Interviewer: We start with a nanobody against a PDC sensor domain-containing protein from an unclassified Pseudomonas.

The target, possibly one domain of that protein, is: GMPSQAEQHLRQFLHRDARIELIYLVDAQGIQVSENLFAADLADQTRESAKGRNWAARPWFQKARDSGRCHITPVYRSAATDAFCFTLSVPVLDERGQTRYVIGVDVRLSALLDQTTDWREALQVPLSRAGRA

The starting nanobody is: EVQLQESGGGLVQAGGSLRLSCAASGRLPDDNVMGWFRQAPGKEREFVAEIRLSGGRTYYADSVKGRFTISRDNAKNTVYLQMNSLKPEDTAVYYCAAENIYSPLAGYWGQGTQVTVSS

Backbone model:
Amino acid sequence: GMPSQAEQHLRQFLHRDARIELIYLVDAQGIQVSENLFAADLADQTRESAKGRNWAARPWFQKARDSGRCHITPVYRSAATDAFCFTLSVPVLDERGQTRYVIGVDVRLSALLDQTTDWREALQVPLSRAGRA
Amino acid sequence: EVQLQESGGGLVQAGGSLRLSCAASGRLPDDNVMGWFRQAPGKEREFVAEIRLSGGRTYYADSVKGRFTISRDNAKNTVYLQMNSLKPEDTAVYYCAAENIYSPLAGYWGQGTQVTVSS
């Protein structure tokens, strides 16, 4: 289905971008529909599945869903690396401009110093293909 | 490293009340939430309630709205879950968690406390 195809595309995107610690896919109601997809240097630890977790109460989800625009959190200390990171929330819109999904992307803080990326465009193509089922 | 300790679980008749406590071993940053999750046998762990440490805003799962109240005592680094009008379907192990509000990763989990609601 759409979540498993999207998950495969997100894993491919993750492997191409060393700035990313973690990617996850959340539906319009705030329910996580993918696993937490960790960067390779973080992937060898056993972690609880986050599939099914409800994120509707969290600002990173709410702000992206409600505005239909990308949202960047304040900097915080990553539980995965013990280094500073932030979360980028990327809404995926349907043809009517309504949020269908939110992609969460945890980004290493050093990535802000290296270059600017249009995360909405970079992530939308893989999910548009997966979501047409 | 912060540790979380739950207490207050037990056996109670349907319609009764219990109050769970979760004490953190140290002060958590203001950008954290503390909350409760539960897991019944054979089911996945599910969200129950959370409270933001900055501002005190609360959120509840639909299944507990109006019956459960989450609150906190910042001086003691403690969060409470007041559970009223308990039903047999509330039977579960209840876990306390503390997380950054911007992260999908749980920072800290407690060991859990059993709540059993008898009919």

Numbering runs sequentially along each chain, not by an antibody scheme. How does this design sit?

Designer: Every structure and outcome here is computed, and none reflects a measured affinity. The binder leans mostly on CDR3. Its Ile101 and Tyr102 lie against the target's Pro59, with Tyr102 also reaching Thr73, Pro74 and Tyr76. Its Pro104 and Leu105 cover a hydrophobic patch formed by the target's Leu22, Tyr24, Phe38 and Trp55. The binder's Glu50 and Glu99 form salt bridges to target Arg58, and framework Arg45 pairs with target Glu48.

Interviewer: The first candidate is Glu99→Gln/Pro104→Ile, both in CDR3. How does it fare?

Designer: It ranks far lower than the start, which remains the parent, the design that candidates are built on and compared with. Glu99 pairs with the target's Arg53 and Arg58, while Pro104 rests on its Leu22, Tyr24 and Trp55. The substitutions remove a charge and a backbone constraint, but with no reliable pose, neither can be blamed individually.

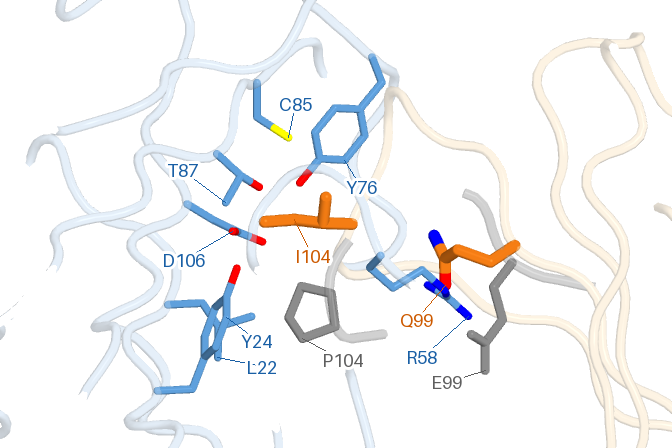
Pro104→Ile/Glu99→Gln overlaid on the parent's pose near target Leu22, Tyr24 and Arg58, with old side chains gray, new ones orange and target residues blue. Each close-up shows one of several predicted models, with close polar atoms joined by dashes; the discussion ignores those that don't recur across predictions.

Interviewer: What about Glu99→Gln/Pro104→Ile/Ala106→Pro?

Designer: Predicted binding is again much weaker, so the parent stays. The binder's Ala106, also in CDR3, has no stable contact to lose. Proline there doesn't rescue the other substitutions, and the placement remains uncertain.

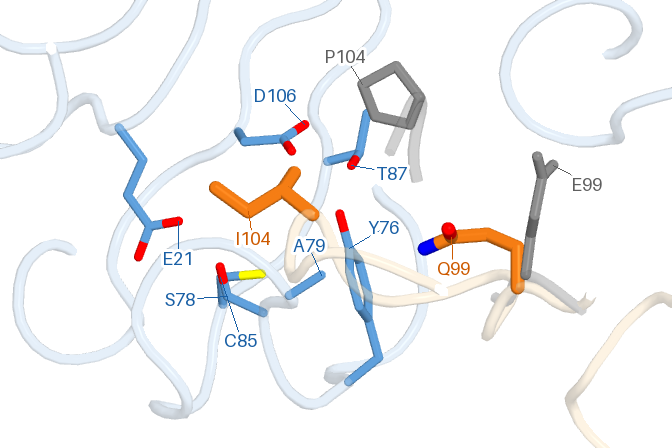
Pro104→Ile/Glu99→Gln from this candidate, overlaid on the parent's pose near target Tyr76, Ala79 and Thr87.

Interviewer: And Val33→Ile/Arg57→His/Pro104→Ile, one in each CDR?

Designer: That comes out ahead in the prediction and becomes the parent. Ile104 keeps proline's partners and also reaches the target's Trp60. Ile33 settles against target Arg58, which valine only grazes, while binder position 57 has no lasting contact either way. In the framework, Arg45 loses its salt bridge, but Phe37 meets target Glu48 and Glu44 hydrogen-bonds to target Ser49. Fuller nonpolar packing plausibly helps, though the credit can't be divided.

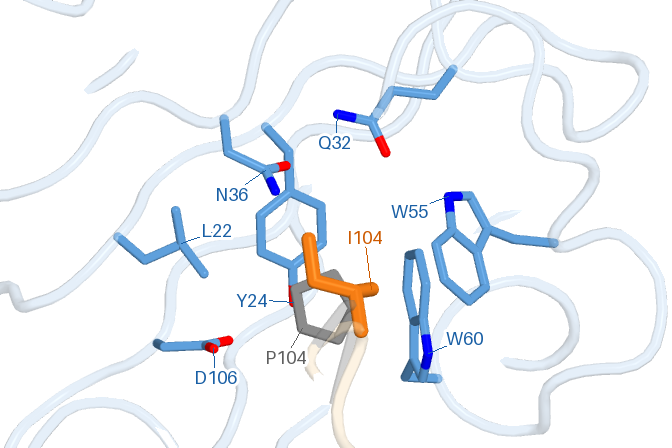
Pro104→Ile among the target's Leu22, Tyr24, Trp55 and Trp60.

Interviewer: What does Ile33→Thr/Leu105→Ile do?

Designer: It ranks about level, and the parent is kept. The smaller, polar Thr33 only brushes target Arg58, while Ile105 preserves leucine's packing on target Leu22, Phe38 and Ala79. Binder Tyr102 gains contact with target Pro59, and some framework contacts drop away. Close packing from position 33 seems dispensable here.

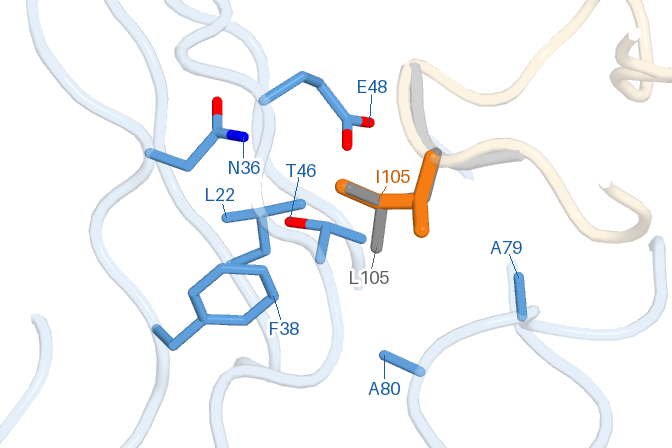
Leu105→Ile beside the target's Leu22, Phe38 and Ala79.

Interviewer: Further along CDR3, what about Ala106→Pro/Gly107→Ser?

Designer: Predicted affinity rises, and both substitutions carry forward. Before and after, these positions only skim the target around Ala79. Binder Arg45 regains its salt bridge with target Glu48, while Phe37 loses that residue and Glu99 loses target Arg53. The contacts offer no clear explanation. Adding proline and removing glycine both restrict a backbone, so a better-organized loop is one possibility.

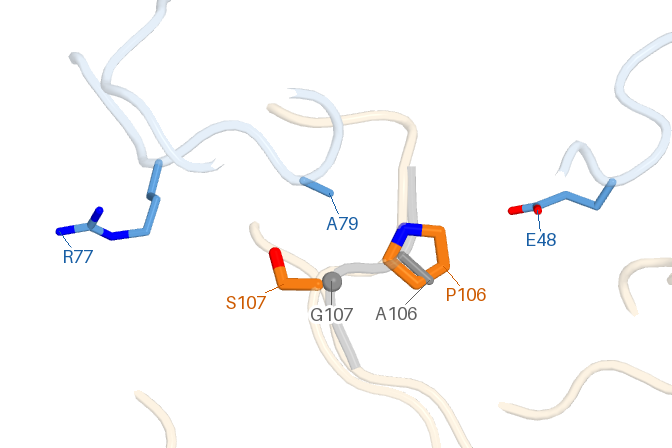
Ala106→Pro/Gly107→Ser near the target's Glu48, Arg77 and Ala79.

Interviewer: How does Tyr102→Phe/Ser103→Gly/Ser107→Ile compare?

Designer: It comes out far behind in the prediction and is dropped. In the parent, Tyr102 lies across the target's Pro59, Thr73, Pro74 and Tyr76. Ser103 packs against that Tyr76 and makes a backbone hydrogen bond to target Arg58, while Ser107 is peripheral. Glycine might loosen the loop's center, but no dependable pose emerges to check that.

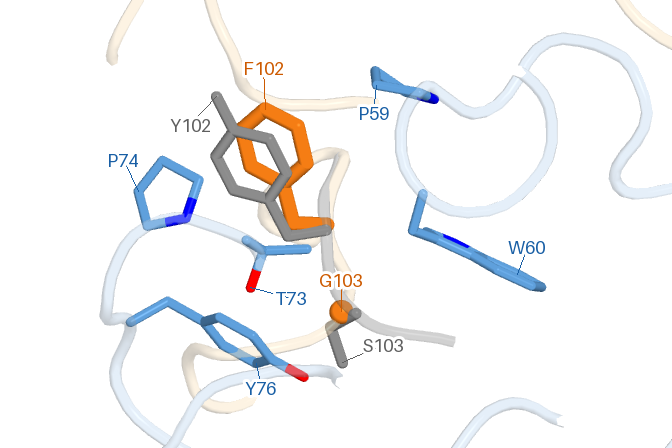
Tyr102→Phe/Ser103→Gly overlaid on the parent's pose near target Pro59, Pro74 and Tyr76.

Interviewer: Take Tyr59→Val/Glu99→Gln, in CDR2 and CDR3.

Designer: Predicted binding is stronger, making this the new parent. Binder Tyr59 hydrogen-bonds to the target's Asn54 and packs there and on Ala57, whereas valine hardly reaches Asn54. Gln99 gives up the salt bridge to target Arg58. Framework Phe37 regains target Glu48, but the contacts don't really account for the gain. Gln99 and Ile104 now coexist after faring badly together earlier, so their effect evidently depends on the surrounding sequence.

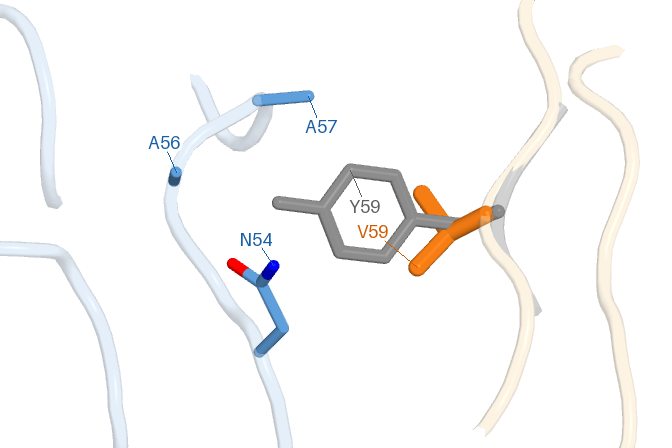
Tyr59→Val near the target's Asn54 and Ala57.

Interviewer: What happens with Asn100→Phe/Pro106→Glu?

Designer: Predicted affinity falls sharply, and the parent stands. Asn100 sits against the target's Tyr76, and Pro106 lightly touches its Ala79. Phenylalanine may be too bulky, or glutamate may relax the loop and bring negative charge near target Glu48. Without a trustworthy pose, both are guesses.

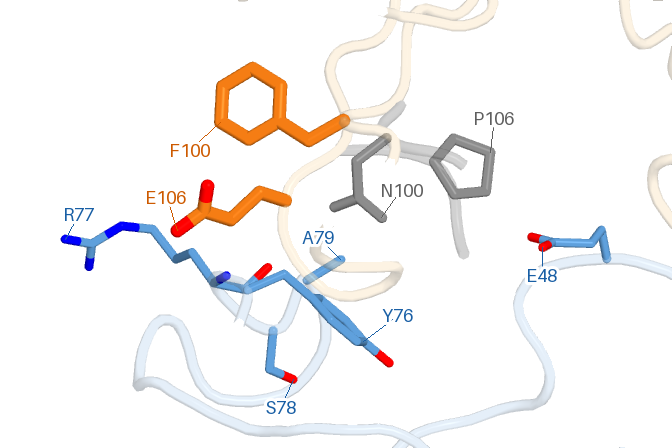
Asn100→Phe/Pro106→Glu overlaid on the parent's pose near target Glu48, Tyr76 and Ala79.

Interviewer: And Asn100→Asp/Ser103→Ala?

Designer: Predicted binding is essentially unchanged, so neither is adopted. Both new residues still pack against target Tyr76, and Ala103 keeps the hydrogen bond to target Arg58 because it uses the backbone. Serine's hydroxyl therefore looks unnecessary. Contact with target Pro59 passes from binder Ile101 to Tyr102.

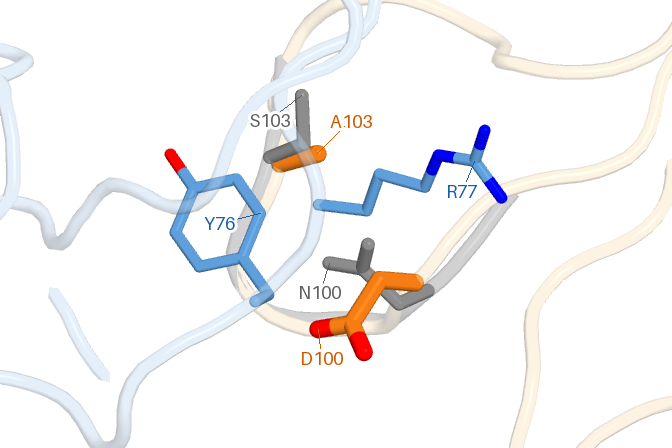
Ser103→Ala/Asn100→Asp beside the target's Tyr76 and Arg77.

Interviewer: Where does Arg52→Phe/Ser103→Asp/Leu105→Ile land?

Designer: It ranks roughly even with the parent, which stays. In CDR2, Phe52 packs against the target's Ala57 and Arg58, where the parent's arginine has no settled contact. Asp103 keeps serine's contacts and adds a hydrogen bond to the backbone of target Ala79, but approaches the like-charged target Asp106. Ile105 loses target Leu22. These gains and costs may cancel.

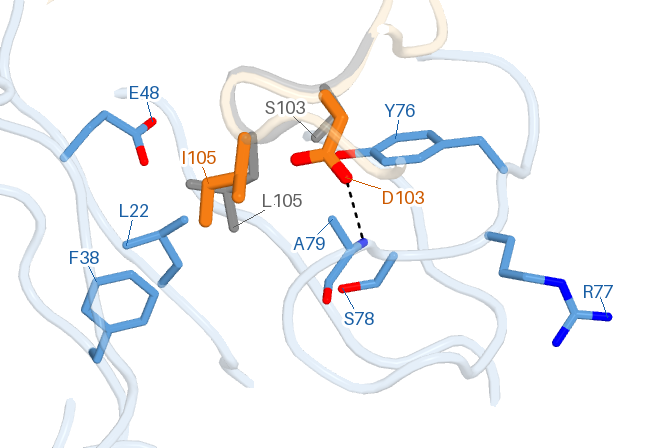
Leu105→Ile/Ser103→Asp near the target's Leu22, Phe38, Tyr76 and Ala79.

Interviewer: What about Ser103→Thr/Ile104→Leu?

Designer: It ranks much lower and is set aside. Thr103 makes the same contacts as serine. Leu104 holds the target's Tyr24, Trp55 and Trp60 but no longer meets Leu22. That small difference doesn't explain so large a drop. Both substitutions alter branching next to the backbone, which could strain the loop.

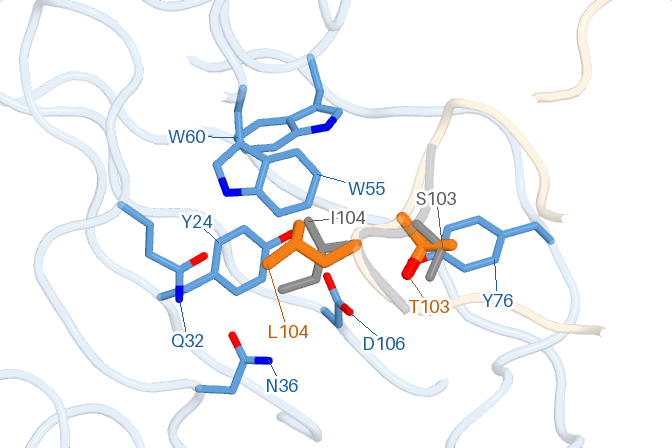
Ile104→Leu/Ser103→Thr near the target's Tyr24, Trp55, Trp60 and Tyr76.

Interviewer: And Met34→Val/Ile104→Val/Ser107→Asp?

Designer: Predicted affinity holds about steady, with no change of parent. Position 34, in CDR1, stays off the interface, and Asp107 only grazes target Arg77 and Ala79. Val104 retains the target's aromatic residues and, like leucine, loses Leu22, so that contact seems expendable. Valine shares isoleucine's beta branch, which may suit this spot.

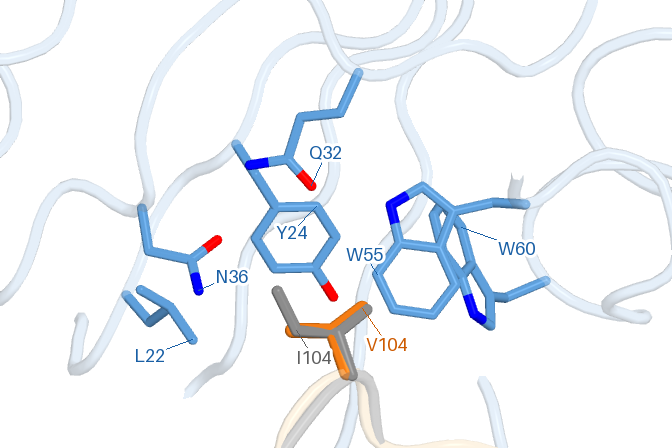
Ile104→Val among the target's Leu22, Tyr24, Trp55 and Trp60.

Interviewer: How does Ile104→Phe/Leu105→Thr do?

Designer: It falls well behind in the prediction and isn't kept. Phe104 meets target Leu22, Tyr24 and Trp55 but misses Trp60. Thr105 loses leucine's contact with target Phe38 and only brushes Leu22 and Ala79. Binder Arg52 gains a hydrogen bond to the backbone of target Ala57, but poorer coverage of the hydrophobic patch probably outweighs it.

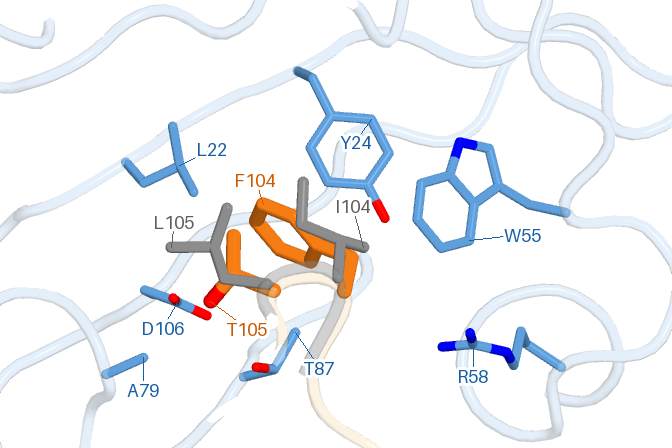
Ile104→Phe/Leu105→Thr near the target's Leu22, Tyr24, Trp55 and Ala79.

Interviewer: What about Ile101→Leu/Tyr102→Phe?

Designer: The two designs rank about the same, so the parent remains. Leu101 still lies on the target's Pro59, and Phe102 covers its Thr73, Pro74 and Tyr76 just as tyrosine does. The ring appears sufficient without the hydroxyl. That shifts suspicion for the earlier Phe102 candidate toward Gly103 or Ile107, although its parent was different.

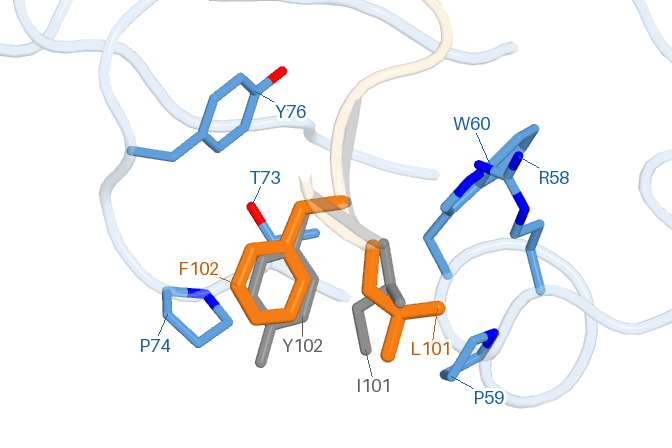
Tyr102→Phe/Ile101→Leu against the target's Pro59, Thr73, Pro74 and Tyr76.

Interviewer: And Ser103→Trp/Ile104→Val?

Designer: Predicted binding is far weaker, and the candidate is discarded. Trp103 keeps serine's contacts and adds target Arg77, but binder Asn100 loses target Tyr76. Val104 packs as it does in the earlier, level-ranking candidate, so tryptophan is the likelier cause, perhaps by crowding the loop.

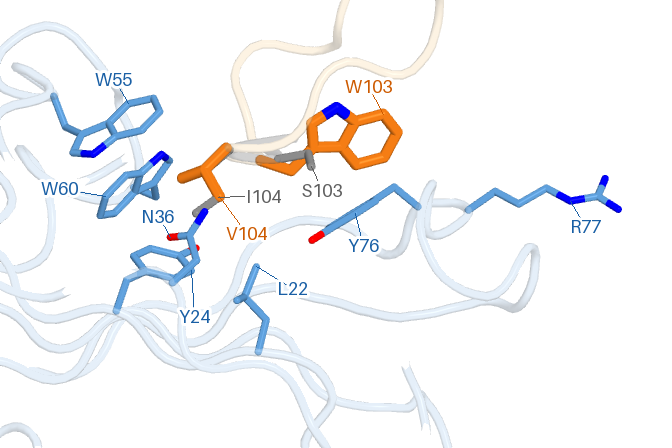
Ile104→Val/Ser103→Trp near the target's Tyr24, Trp55, Tyr76 and Arg77.

Interviewer: What does Tyr102→Leu/Leu105→Glu give?

Designer: Predicted affinity drops steeply, leaving the parent in place. There is no convincing pose to inspect. Leu102 removes the ring that covers target Thr73, Pro74 and Tyr76, while Glu105 puts a charge where leucine meets target Leu22, Phe38 and Ala79. Either could be costly.

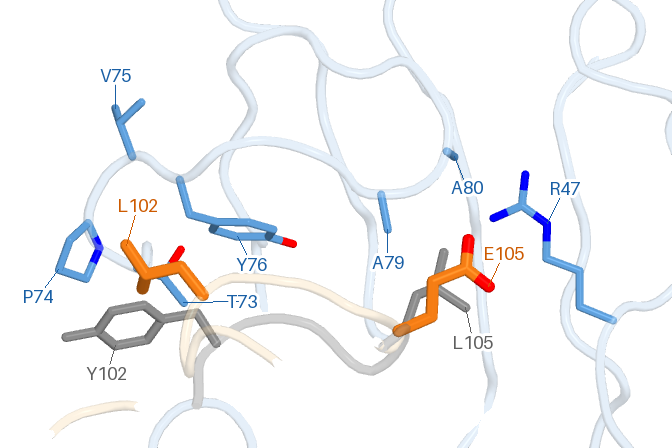
Tyr102→Leu/Leu105→Glu overlaid on the parent's pose near target Thr73, Pro74, Tyr76 and Ala79.

Interviewer: Which design is best overall?

Designer: The current parent, carrying Val33→Ile/Arg57→His/Tyr59→Val/Glu99→Gln/Pro104→Ile/Ala106→Pro/Gly107→Ser. It ranks far higher than the start, and its interface is predicted with confidence.

Its sequence is: EVQLQESGGGLVQAGGSLRLSCAASGRLPDDNIMGWFRQAPGKEREFVAEIRLSGGHTVYADSVKGRFTISRDNAKNTVYLQMNSLKPEDTAVYYCAAQNIYSILPSYWGQGTQVTVSS

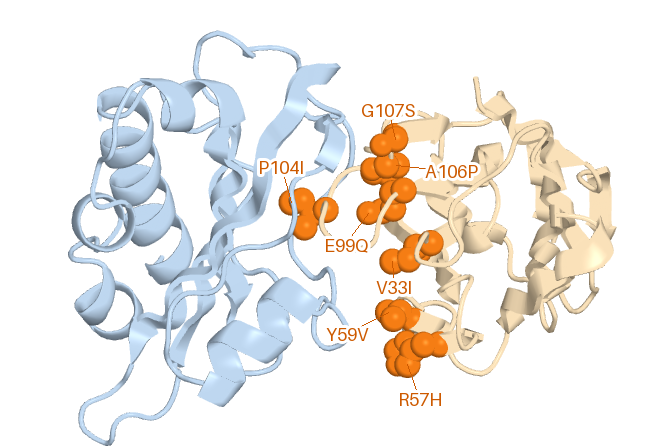
The whole final complex, with the target pale blue, the binder pale orange and side chains that differ from the start as orange spheres.

Interviewer: So what does this target want from a binder?

Designer: The predictions favor an interface carried by binder positions 100 to 105. Position 104 suits isoleucine or valine against the target's Tyr24, Trp55 and Trp60, and 105 suits leucine or isoleucine against its Phe38 and Ala79. An aromatic ring at 102 covers target Thr73, Pro74 and Tyr76, with isoleucine or leucine at 101 beside target Pro59. Compact residues fit against target Tyr76: asparagine or aspartate at 100, and serine, alanine or aspartate at 103, whose backbone bonds to target Arg58.

Around that core, the binder's Glu50 pairs with target Arg53 and Arg58, its Ile33, Phe37 and Phe47 add packing, and Pro106 with Ser107 may steady the loop.

The predictions argue against bulky rings at 100, 103 or 104, glycine or threonine at 103, leucine at 102 or 104, and polar or charged residues at 105. Each appears only alongside other substitutions, so these warnings are inferences, and whether any of these designs really binds remains unknown.